# Designing a binder for a GIY-YIG nuclease family protein: mutations at the interface

The surface that the binder covers mixes grease and charge: a loop rich in hydrophobic side chains, flanked by lysines, beside helices that offer arginine, histidine, glutamine and leucine. It belongs to a GIY-YIG nuclease family protein from Alphaproteobacteria, and the sequence shown may be one domain of it. Structures and outcomes here are all computed, not measured.

Target sequence: MSNVVPIEQGRFWLHRYPVIQETFFTREDAAAYCRVSVPAFTKLVRAKMLPVALKMGWWKDHLDQAQAKLDPLNSDRNVYSSEVYFIECEQFCKIGFSTYPVSRMADLQASNSFELRLLHTIRGDDIIETKVHNRFADVRVRGEWFKKVPTLLAYIEWLKAKHPTAGGGGRP

Starting binder, a minibinder of 84 residues: MHEVFDKFLSEEEREINKELFEELEKIAKKGGYKPEEVLEMFFYLLKNFMNPDEILEELKKQGLSRGEAKKVVAVLQVVFYEED

Predicted starting complex, target first:
């Protein structure tokens, strides 16, 4: 049987834990810190995409860690030739990628009697698209179509703050 | 042991969980930790892990039995986590 005793290893972290100014937020301040509405913040917490509060409130370090994990663009790559898009159709949301999202939506609209609406785009490719698909796998309907659940809308709201639409597509 | 955590606990919480804090004291003594060091360990765990399930797995990796790790997490939840 092993006789390894990790006592010294178990005490190592006590010396490495610096004196840190701890910041705790109310719900309103935590939502503002994450740049989302209070309802969206609350939905993300219930979905376990943002942390629950401690008795002292929402810990800034927890919000920072959770937002880093929530970000599909957490690599060093910042240049993409394509965008991941979110298109609303009734009670569904299509999550795909395209070099030309506006043209892609126009093509989709031409074959669809229901109004389509481009909710948002972020820079990215099929790898980024897959990360988002996996995050919402539980509400996937078929292919690239997902149920438009409140959690997905809250996530899109967070993405709008974190990663504004890449191109100047609204220029006249 | 509970004295270290008094600013995080009501008198009712301390009394209801007295036995659990006694178990934590036994676990801490086995590991060679003073009460102040246990509090620092809790802040380290809270800072590096966002939820109790991750903390449980880390404690098991550090060599605590599943039962010991559950008791440590139970104390951490009583002291620091908001009840629904």

On the target, the loop runs from K48 to K55, with W59 nearby; the helices supply R11, L14, H15, H62, Q65, A66 and K69. In the starting model, the binder's E13 forms a salt bridge with target K55, V78 and F80 hydrogen-bond to K55 through their backbones, and Y81 rests on V52 and L54.

This starting design is the first reference. Each trial mutates the current reference, and a variant replaces it only if its predicted binding is stronger.

## Trial 1: Y44F and F80L

Y44 is on binder helix 3 and F80 on helix 5. What happens when one loses a hydroxyl and the other swaps its ring for a branched chain?

Result: predicted binding is essentially unchanged, so the reference stays. Y44 only grazes target Y17, while F44 lies against W13 and Y17. L80 keeps the backbone pairing with K55 and also touches M56. Both mutations preserve hydrophobic bulk, which probably explains the tolerance.

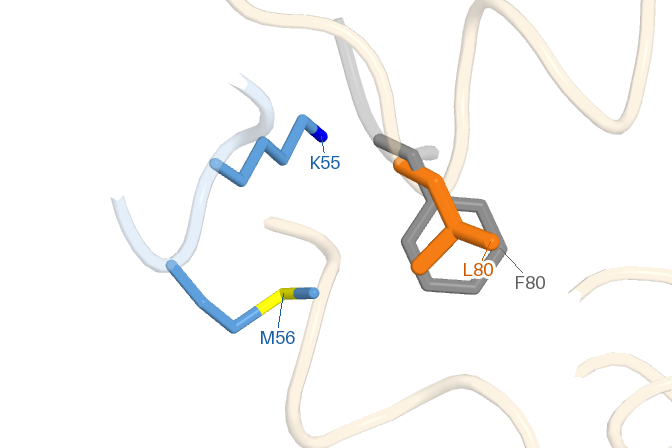
Close-up of F80L with target K55 and M56: old side chain gray, new one orange, target residues blue. The close-ups each come from a single predicted structure, whose polar contacts are dashed; the text counts only contacts that most of the models share.

## Trial 2: M41F and K47S

Both positions are on helix 3. Can the binder trade a flexible methionine for a ring, and a long charged lysine for a small serine?

Result: the calculation sees no real difference, and the reference stays. M41 rests on target W13; F41 merely brushes P6. K47 contacts Y17 and W59 and forms a salt bridge with D61, nearly all of which S47 gives up. Y33 also loses its contacts with R11 and L14. The pose shifts and M50 gains target H62, which may offset part of the loss.

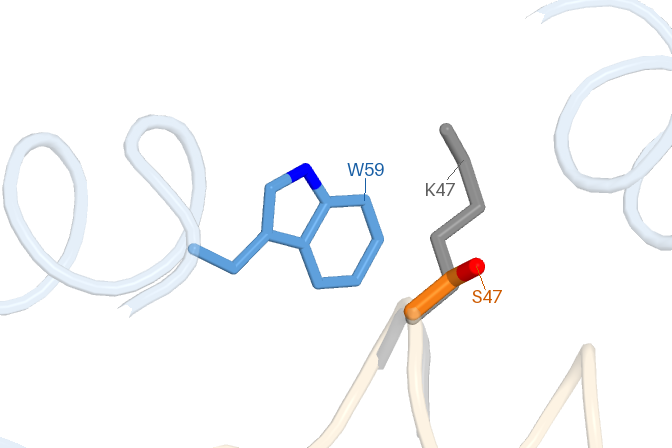
Close-up of K47S with target W59, the old binder laid onto the new pose.

## Trial 3: Y33V and K47R

Y33 is in a loop, K47 on helix 3. Does a smaller, greasy residue serve at 33, and does arginine serve as well as lysine at 47?

Result: affinity is expected to hold level, without improvement. Y33's side chain hydrogen-bonds to the backbone of target R11 and touches R11 and L14; V33 has no lasting contact. R47 keeps W59 and the D61 salt bridge and adds one with E22. The extra salt bridge perhaps balances what Y33 gave, in a pose that has moved.

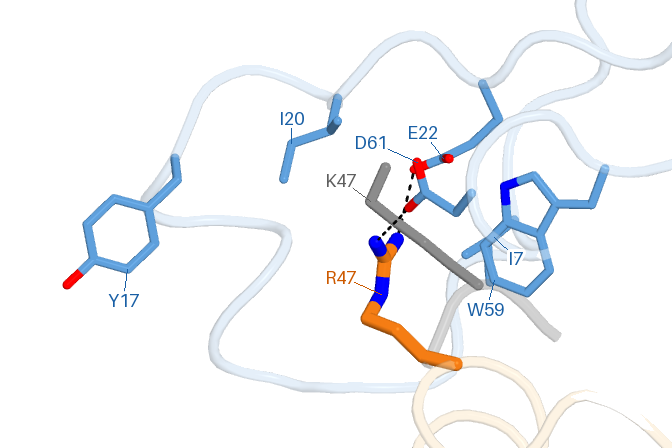
Close-up of K47R with target I7, Y17, I20, E22, W59 and D61.

## Trial 4: E37Y and E40K

These two glutamates are on helix 3. What if one becomes a large aromatic and the other reverses its charge?

Result: the variant underperforms the reference in silico. E37 rests against target L14 and E40 grazes it, but the variant's pose is too uncertain to show what replaces them. Removing negative charge near the target's R11 may be the cost, though the two mutations cannot be separated.

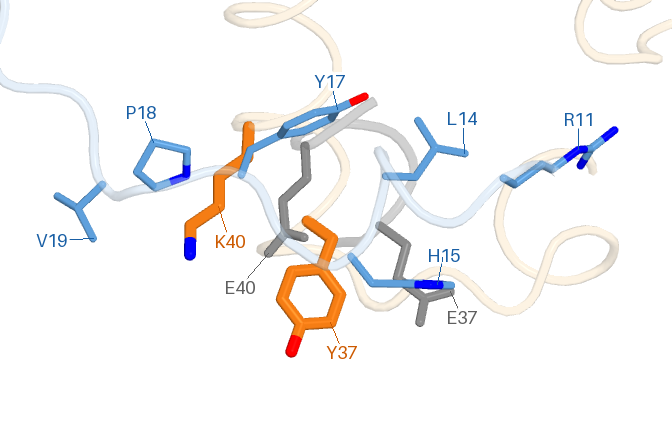
Close-up of E37Y and E40K with target R11, L14, H15, Y17, P18 and V19.

## Trial 5: N48G and F80L

N48 is near the end of helix 3, and F80L returns with this new partner. Does the pair suit the interface?

Result: predicted binding is weaker. N48 has only slight contact with target Q65, and F80 pairs with K55 through the backbone; the variant's own contacts cannot be read reliably. F80L was neutral beside Y44F, so suspicion falls on N48G, perhaps because glycine makes the helix more flexible. That is not proof.

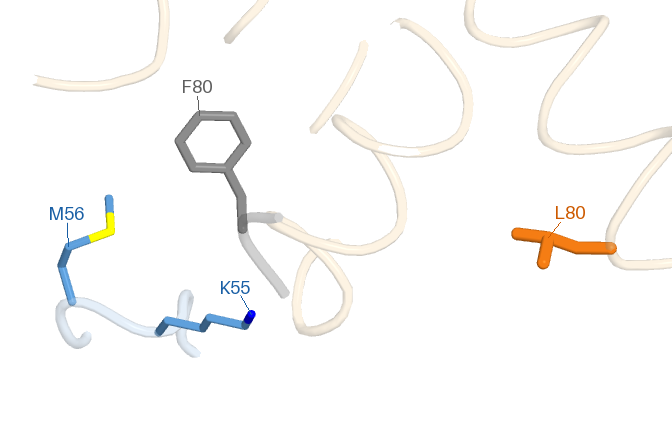
Close-up of F80L with target K55 and M56, the variant laid onto the earlier design's pose.

## Trial 6: F43V and Q62H

F43 is on helix 3 and Q62 on helix 4. How much does the interface depend on the ring at 43 and the amide at 62?

Result: the calculation favors neither version. V43 still touches target Y17, while the binder's H62 drops Q62's contact with W13. The pose shifts: Y33 loses R11 and L14, but M50 reaches target H62, E54 forms a salt bridge with K69, and E82 pairs with A53 through the backbone. These gains plausibly cancel the losses.

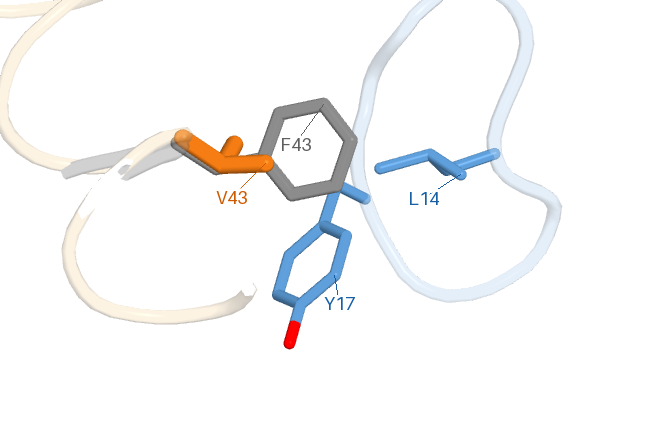
Close-up of F43V with target L14 and Y17, the old binder laid onto the new pose.

## Trial 7: Y44M and K47N

Both are on helix 3. Can methionine replace an aromatic at 44 while a short amide replaces lysine at 47?

Result: this pair is disfavored by the calculation. Y44 grazes target Y17; K47 contacts Y17 and W59, bridges to D61 and hydrogen-bonds to Q65 through its backbone. No dependable pose shows what survives. Since Y44F was tolerated, the missing ring at 44 may matter, but K47N could share the blame.

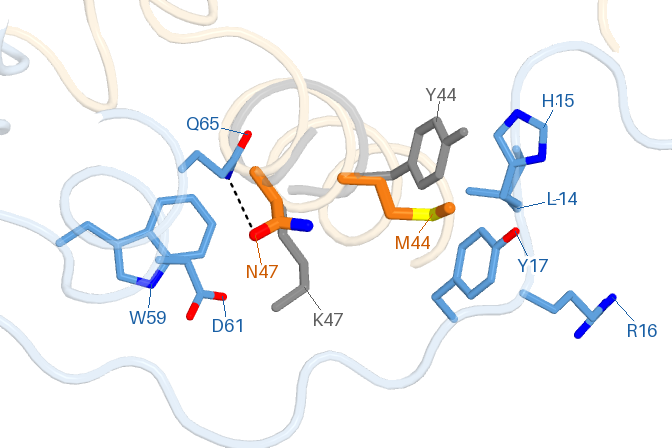
Close-up of K47N and Y44M with target L14, H15, R16, Y17, W59, D61 and Q65.

## Trial 8: F49L and E82Y

Both residues are in loops. Is a smaller side chain enough at 49, and is an aromatic useful at 82?

Result: the mutations are expected to reduce affinity. F49 lightly meets target H62, and E82 lightly meets A53, L54 and K55; the new contacts are unclear. Losing E82's negative charge beside K55 is one possible reason, with F49L unresolved.

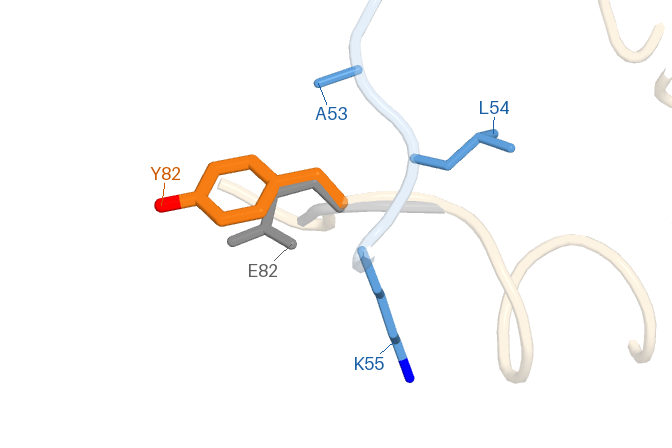
Close-up of E82Y with target A53, L54 and K55, the variant laid onto the earlier design's pose.

## Trial 9: M41Q and N51F

M41 is on helix 3, and N51 is in the loop that follows. What if the first turns polar and the second aromatic?

Result: the variant outperforms the reference in silico, and both mutations carry forward. Q41 gives up M41's contact with target W13. N51 touches nothing steadily, whereas F51 lies on K48, L50 and P51. M50 gains H62, while Y33 loses its hydrogen bond to R11 and its contact with L14. The new aromatic on a hydrophobic loop is the likely benefit, though the pair was tested together.

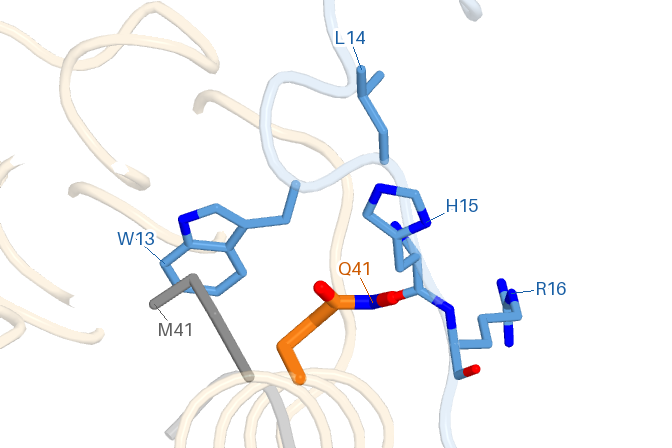
Close-up of M41Q with target W13, L14, H15 and R16.

## Trial 10: F51L and Q62N

Would leucine do at 51 what phenylalanine does, with a shorter amide at 62 on helix 4?

Result: predicted binding is far weaker, and the reference stays. F51 covers target K48, L50 and P51, while Q62 has no lasting contact in this reference. The variant's pose is not trustworthy. Leucine's smaller, non-aromatic side chain may cover the loop less well, but Q62N is not excluded.

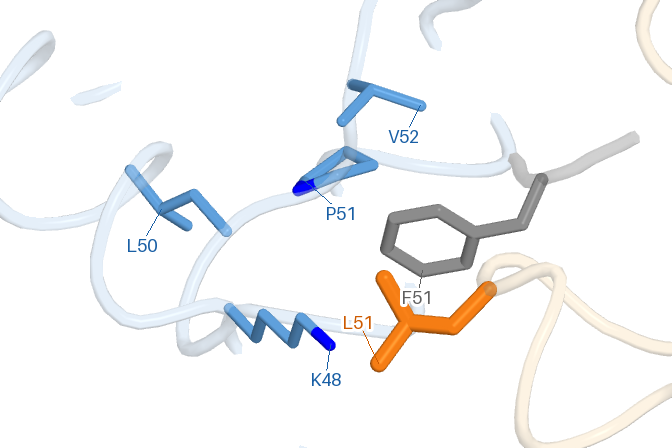
Close-up of F51L with target K48, L50, P51 and V52.

## Trial 11: F8L and F80T

F8 is on helix 1 and F80 on helix 5. Can both give up their rings, one for leucine and one for small, polar threonine?

Result: a large loss, according to the calculation. F8 brushes target K55, and F80 pairs with the same residue through its backbone. The variant's contacts remain unknown. Leucine at 80 was tolerated once, so threonine's loss of hydrophobic bulk may be the problem; F8L may contribute.

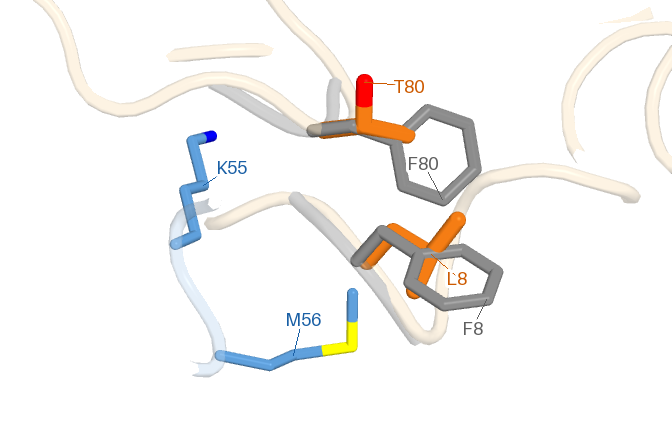
Close-up of F80T and F8L with target K55 and M56, the variant laid onto the earlier design's pose.

## Trial 12: E54Y and E82W

E54 is on helix 4, E82 in the loop near the end of the chain. Do two large aromatics improve on two glutamates?

Result: predicted binding weakens. E54's slight contact with target K69 disappears. W82, in contrast, gains: it lies on A53, L54 and K55, and its side chain hydrogen-bonds to the backbone of L54. The added contact does not explain the decline; lost negative charge near the lysines may.

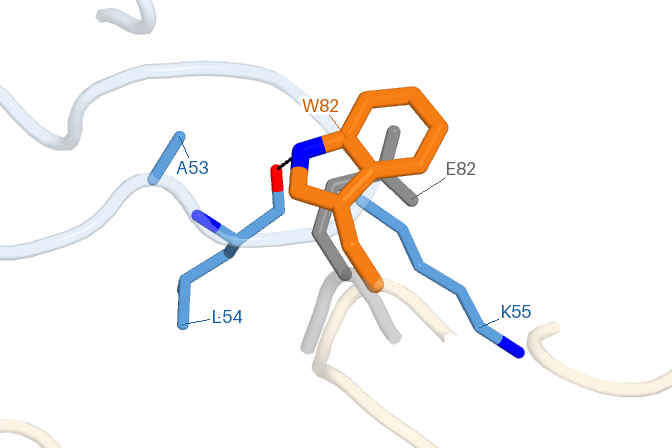
Close-up of E82W with target A53, L54 and K55.

## Trial 13: Q41L and L46Y

Both are on helix 3. Does grease help at 41, and is there room for tyrosine at 46?

Result: the variant falls far below the reference in silico. Q41 makes no steady contact, and L46 hydrogen-bonds to target H62 through its backbone. Nothing firm can be read from the new pose. Tyrosine may simply be too large at 46, though Q41L remains a suspect.

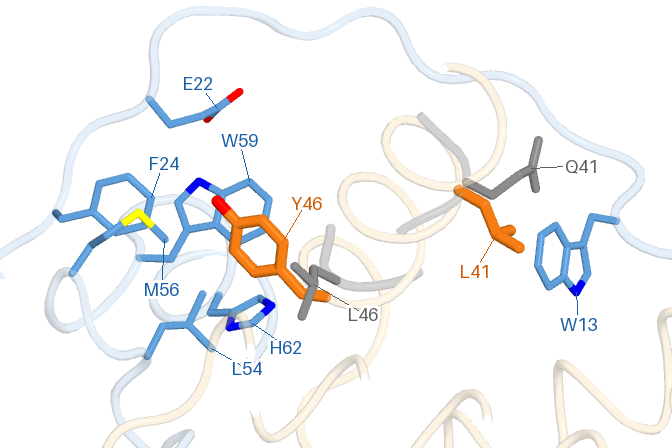
Close-up of L46Y and Q41L with target W13, E22, F24, L54, M56, W59 and H62, the variant laid onto the earlier design's pose.

## Trial 14: E54A and V72Q

E54 is on helix 4, V72 on helix 5. What follows when one loses its charge and the other becomes polar?

Result: predicted affinity is maintained, not raised. E54's light touch on target K69 goes, and Q72 just reaches I7. In the shifted pose, M50 leaves K69, while Y33's side chain hydrogen-bonds to the backbone of F12 and Q41 touches F12. Gains and losses may balance.

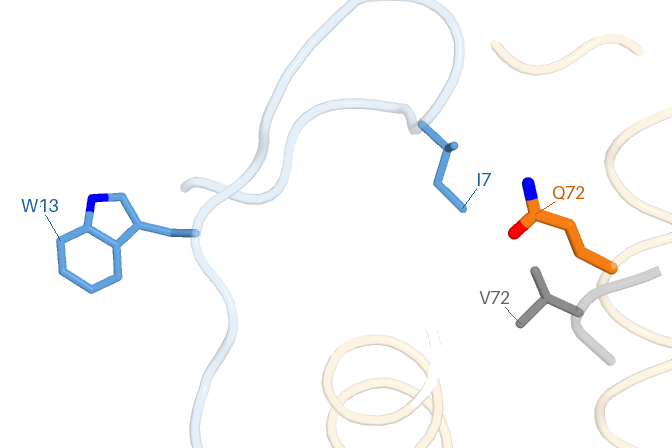
Close-up of V72Q with target I7 and W13.

## Trial 15: M50I and F80H

M50 is in the loop after helix 3, F80 on helix 5. Can a branched chain and a polar ring take their places?

Result: the calculation strongly disfavors the pair. M50 touches target P51, H62, Q65, A66 and K69; F80 keeps its backbone pairing with K55. The replacement contacts are not resolved. Histidine, like threonine before it, brings polarity to 80, which may hurt, but M50I could be equally responsible.

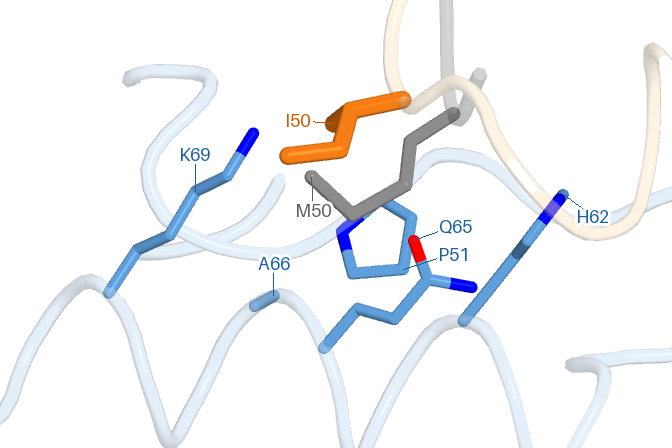
Close-up of M50I with target P51, H62, Q65, A66 and K69, the variant laid onto the earlier design's pose.

## Trial 16: E13R and E37D

E13 is on helix 2, E37 on helix 3. What if one charge is reversed and the other kept on a shorter side chain?

Result: predicted binding stays about level. E13's salt bridge with target K55 is replaced by R13, a like charge close by. E37's faint contact with R11 is lost at D37. The pose shifts and E40 now meets L14, which may compensate, but the contacts do not fully explain why the reversal costs so little.

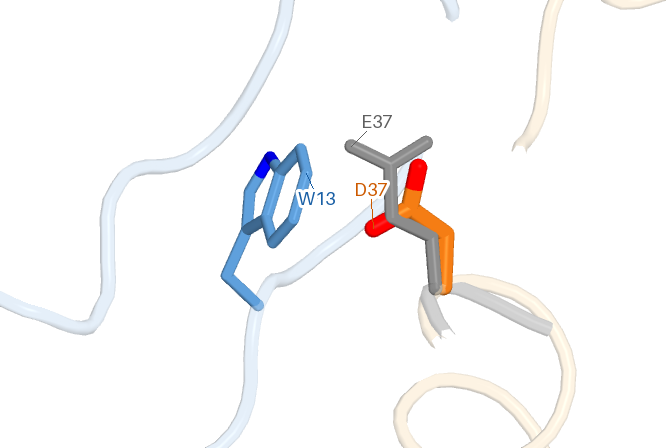
Close-up of E37D with target W13, the old binder laid onto the new pose.

## Trial 17: K47Q and M50P

K47 is on helix 3 and M50 in the following loop. Can the binder drop a charge at 47 and accept a rigid proline at 50?

Result: predicted binding is far stronger, and both mutations join the reference. Q47 loses the salt bridge with target E22 but keeps W59 and the backbone hydrogen bond to Q65. P50 retains only H62 and Q65 of M50's contacts. The pose shifts: E40 hydrogen-bonds to H15, and F51 extends to M49 and A66. Proline's rigidity may help hold the loop, though neither mutation was isolated.

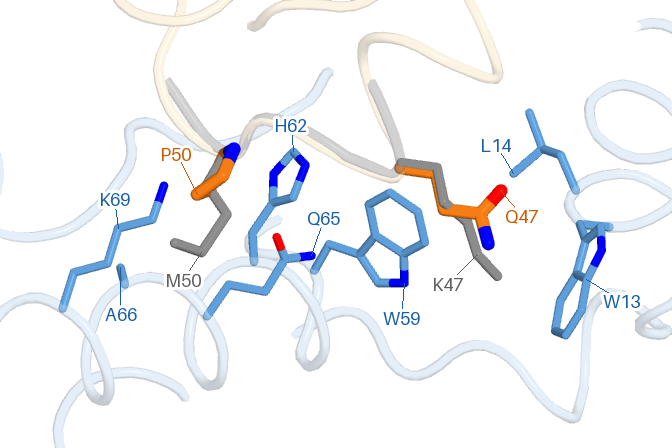
Close-up of K47Q and M50P with target W13, L14, W59, H62, Q65, A66 and K69, the old binder laid onto the new pose.

## Trial 18: F43L and F51N

Does helix 3 accept leucine at 43 while position 51 returns to asparagine?

Result: the change is expected to reduce affinity greatly. F43 rests on target L14, and F51 covers K48, M49, L50, P51 and A66; the variant offers no reliable view of its contacts. A small polar asparagine probably cannot cover that hydrophobic patch, though F43L may add to the loss.

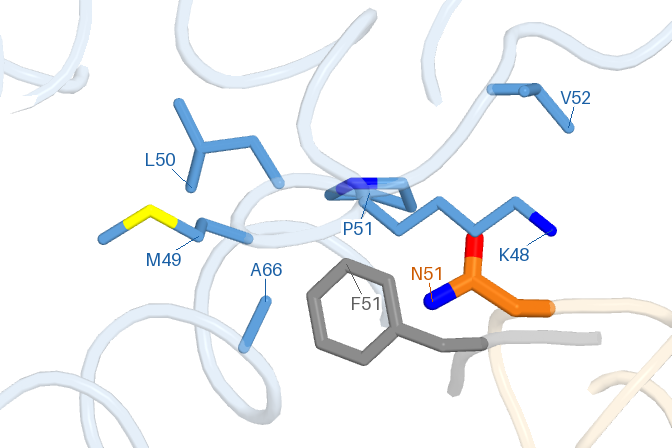
Close-up of F51N with target K48, M49, L50, P51, V52 and A66.

## The final design

The overall best is the variant from trial 17. It carries M41Q, K47Q, M50P and N51F, and its predicted binding is far stronger than the starting design's.

Final binder: MHEVFDKFLSEEEREINKELFEELEKIAKKGGYKPEEVLEQFFYLLQNFPFPDEILEELKKQGLSRGEAKKVVAVLQVVFYEED

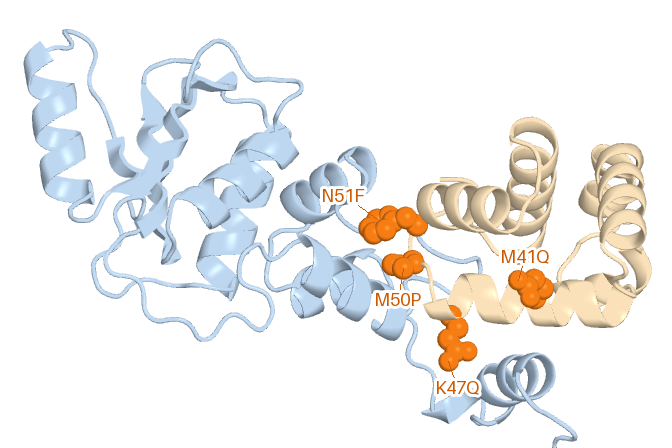
The whole final complex, target pale blue and binder pale orange, with the side chains that differ from the start as orange spheres.

## What this target wants from a binder

The predictions favor a large aromatic at position 51, over the target's K48–P51 loop and A66. Phenylalanine arrives with a gain, and both leucine and asparagine coincide with large losses, though always beside another mutation. Proline at 50 and glutamine at 47 are favored as a pair, set against H62, Q65 and W59. Lysine's charge at 47 appears dispensable.

Along helix 5, V78, V79 and F80 meet K55 through their backbones. At 80 a hydrophobic side chain looks safest: leucine gives mixed results, while threonine and histidine accompany large losses. Next to it, Y81 covers V52 and L54 and is untested.

Negative charge suits the target's basic rim. In the final model E13 pairs with K55, E37 with R11, D53 with K48 and E54 with K69, while E40 hydrogen-bonds to H15. Not every charge is essential, since E13R and E54A are tolerated in their pairs. At 82, however, both aromatic replacements accompany weaker predicted binding, even when tryptophan adds contacts.

The predictions also advise caution with tyrosine at 46, glycine at 48 and isoleucine at 50, each seen only once and in company. The broader lesson is to cover the hydrophobic loop with an aromatic, keep acids near the lysines and arginine, and not to assume that a variant with more contacts will be predicted to bind better.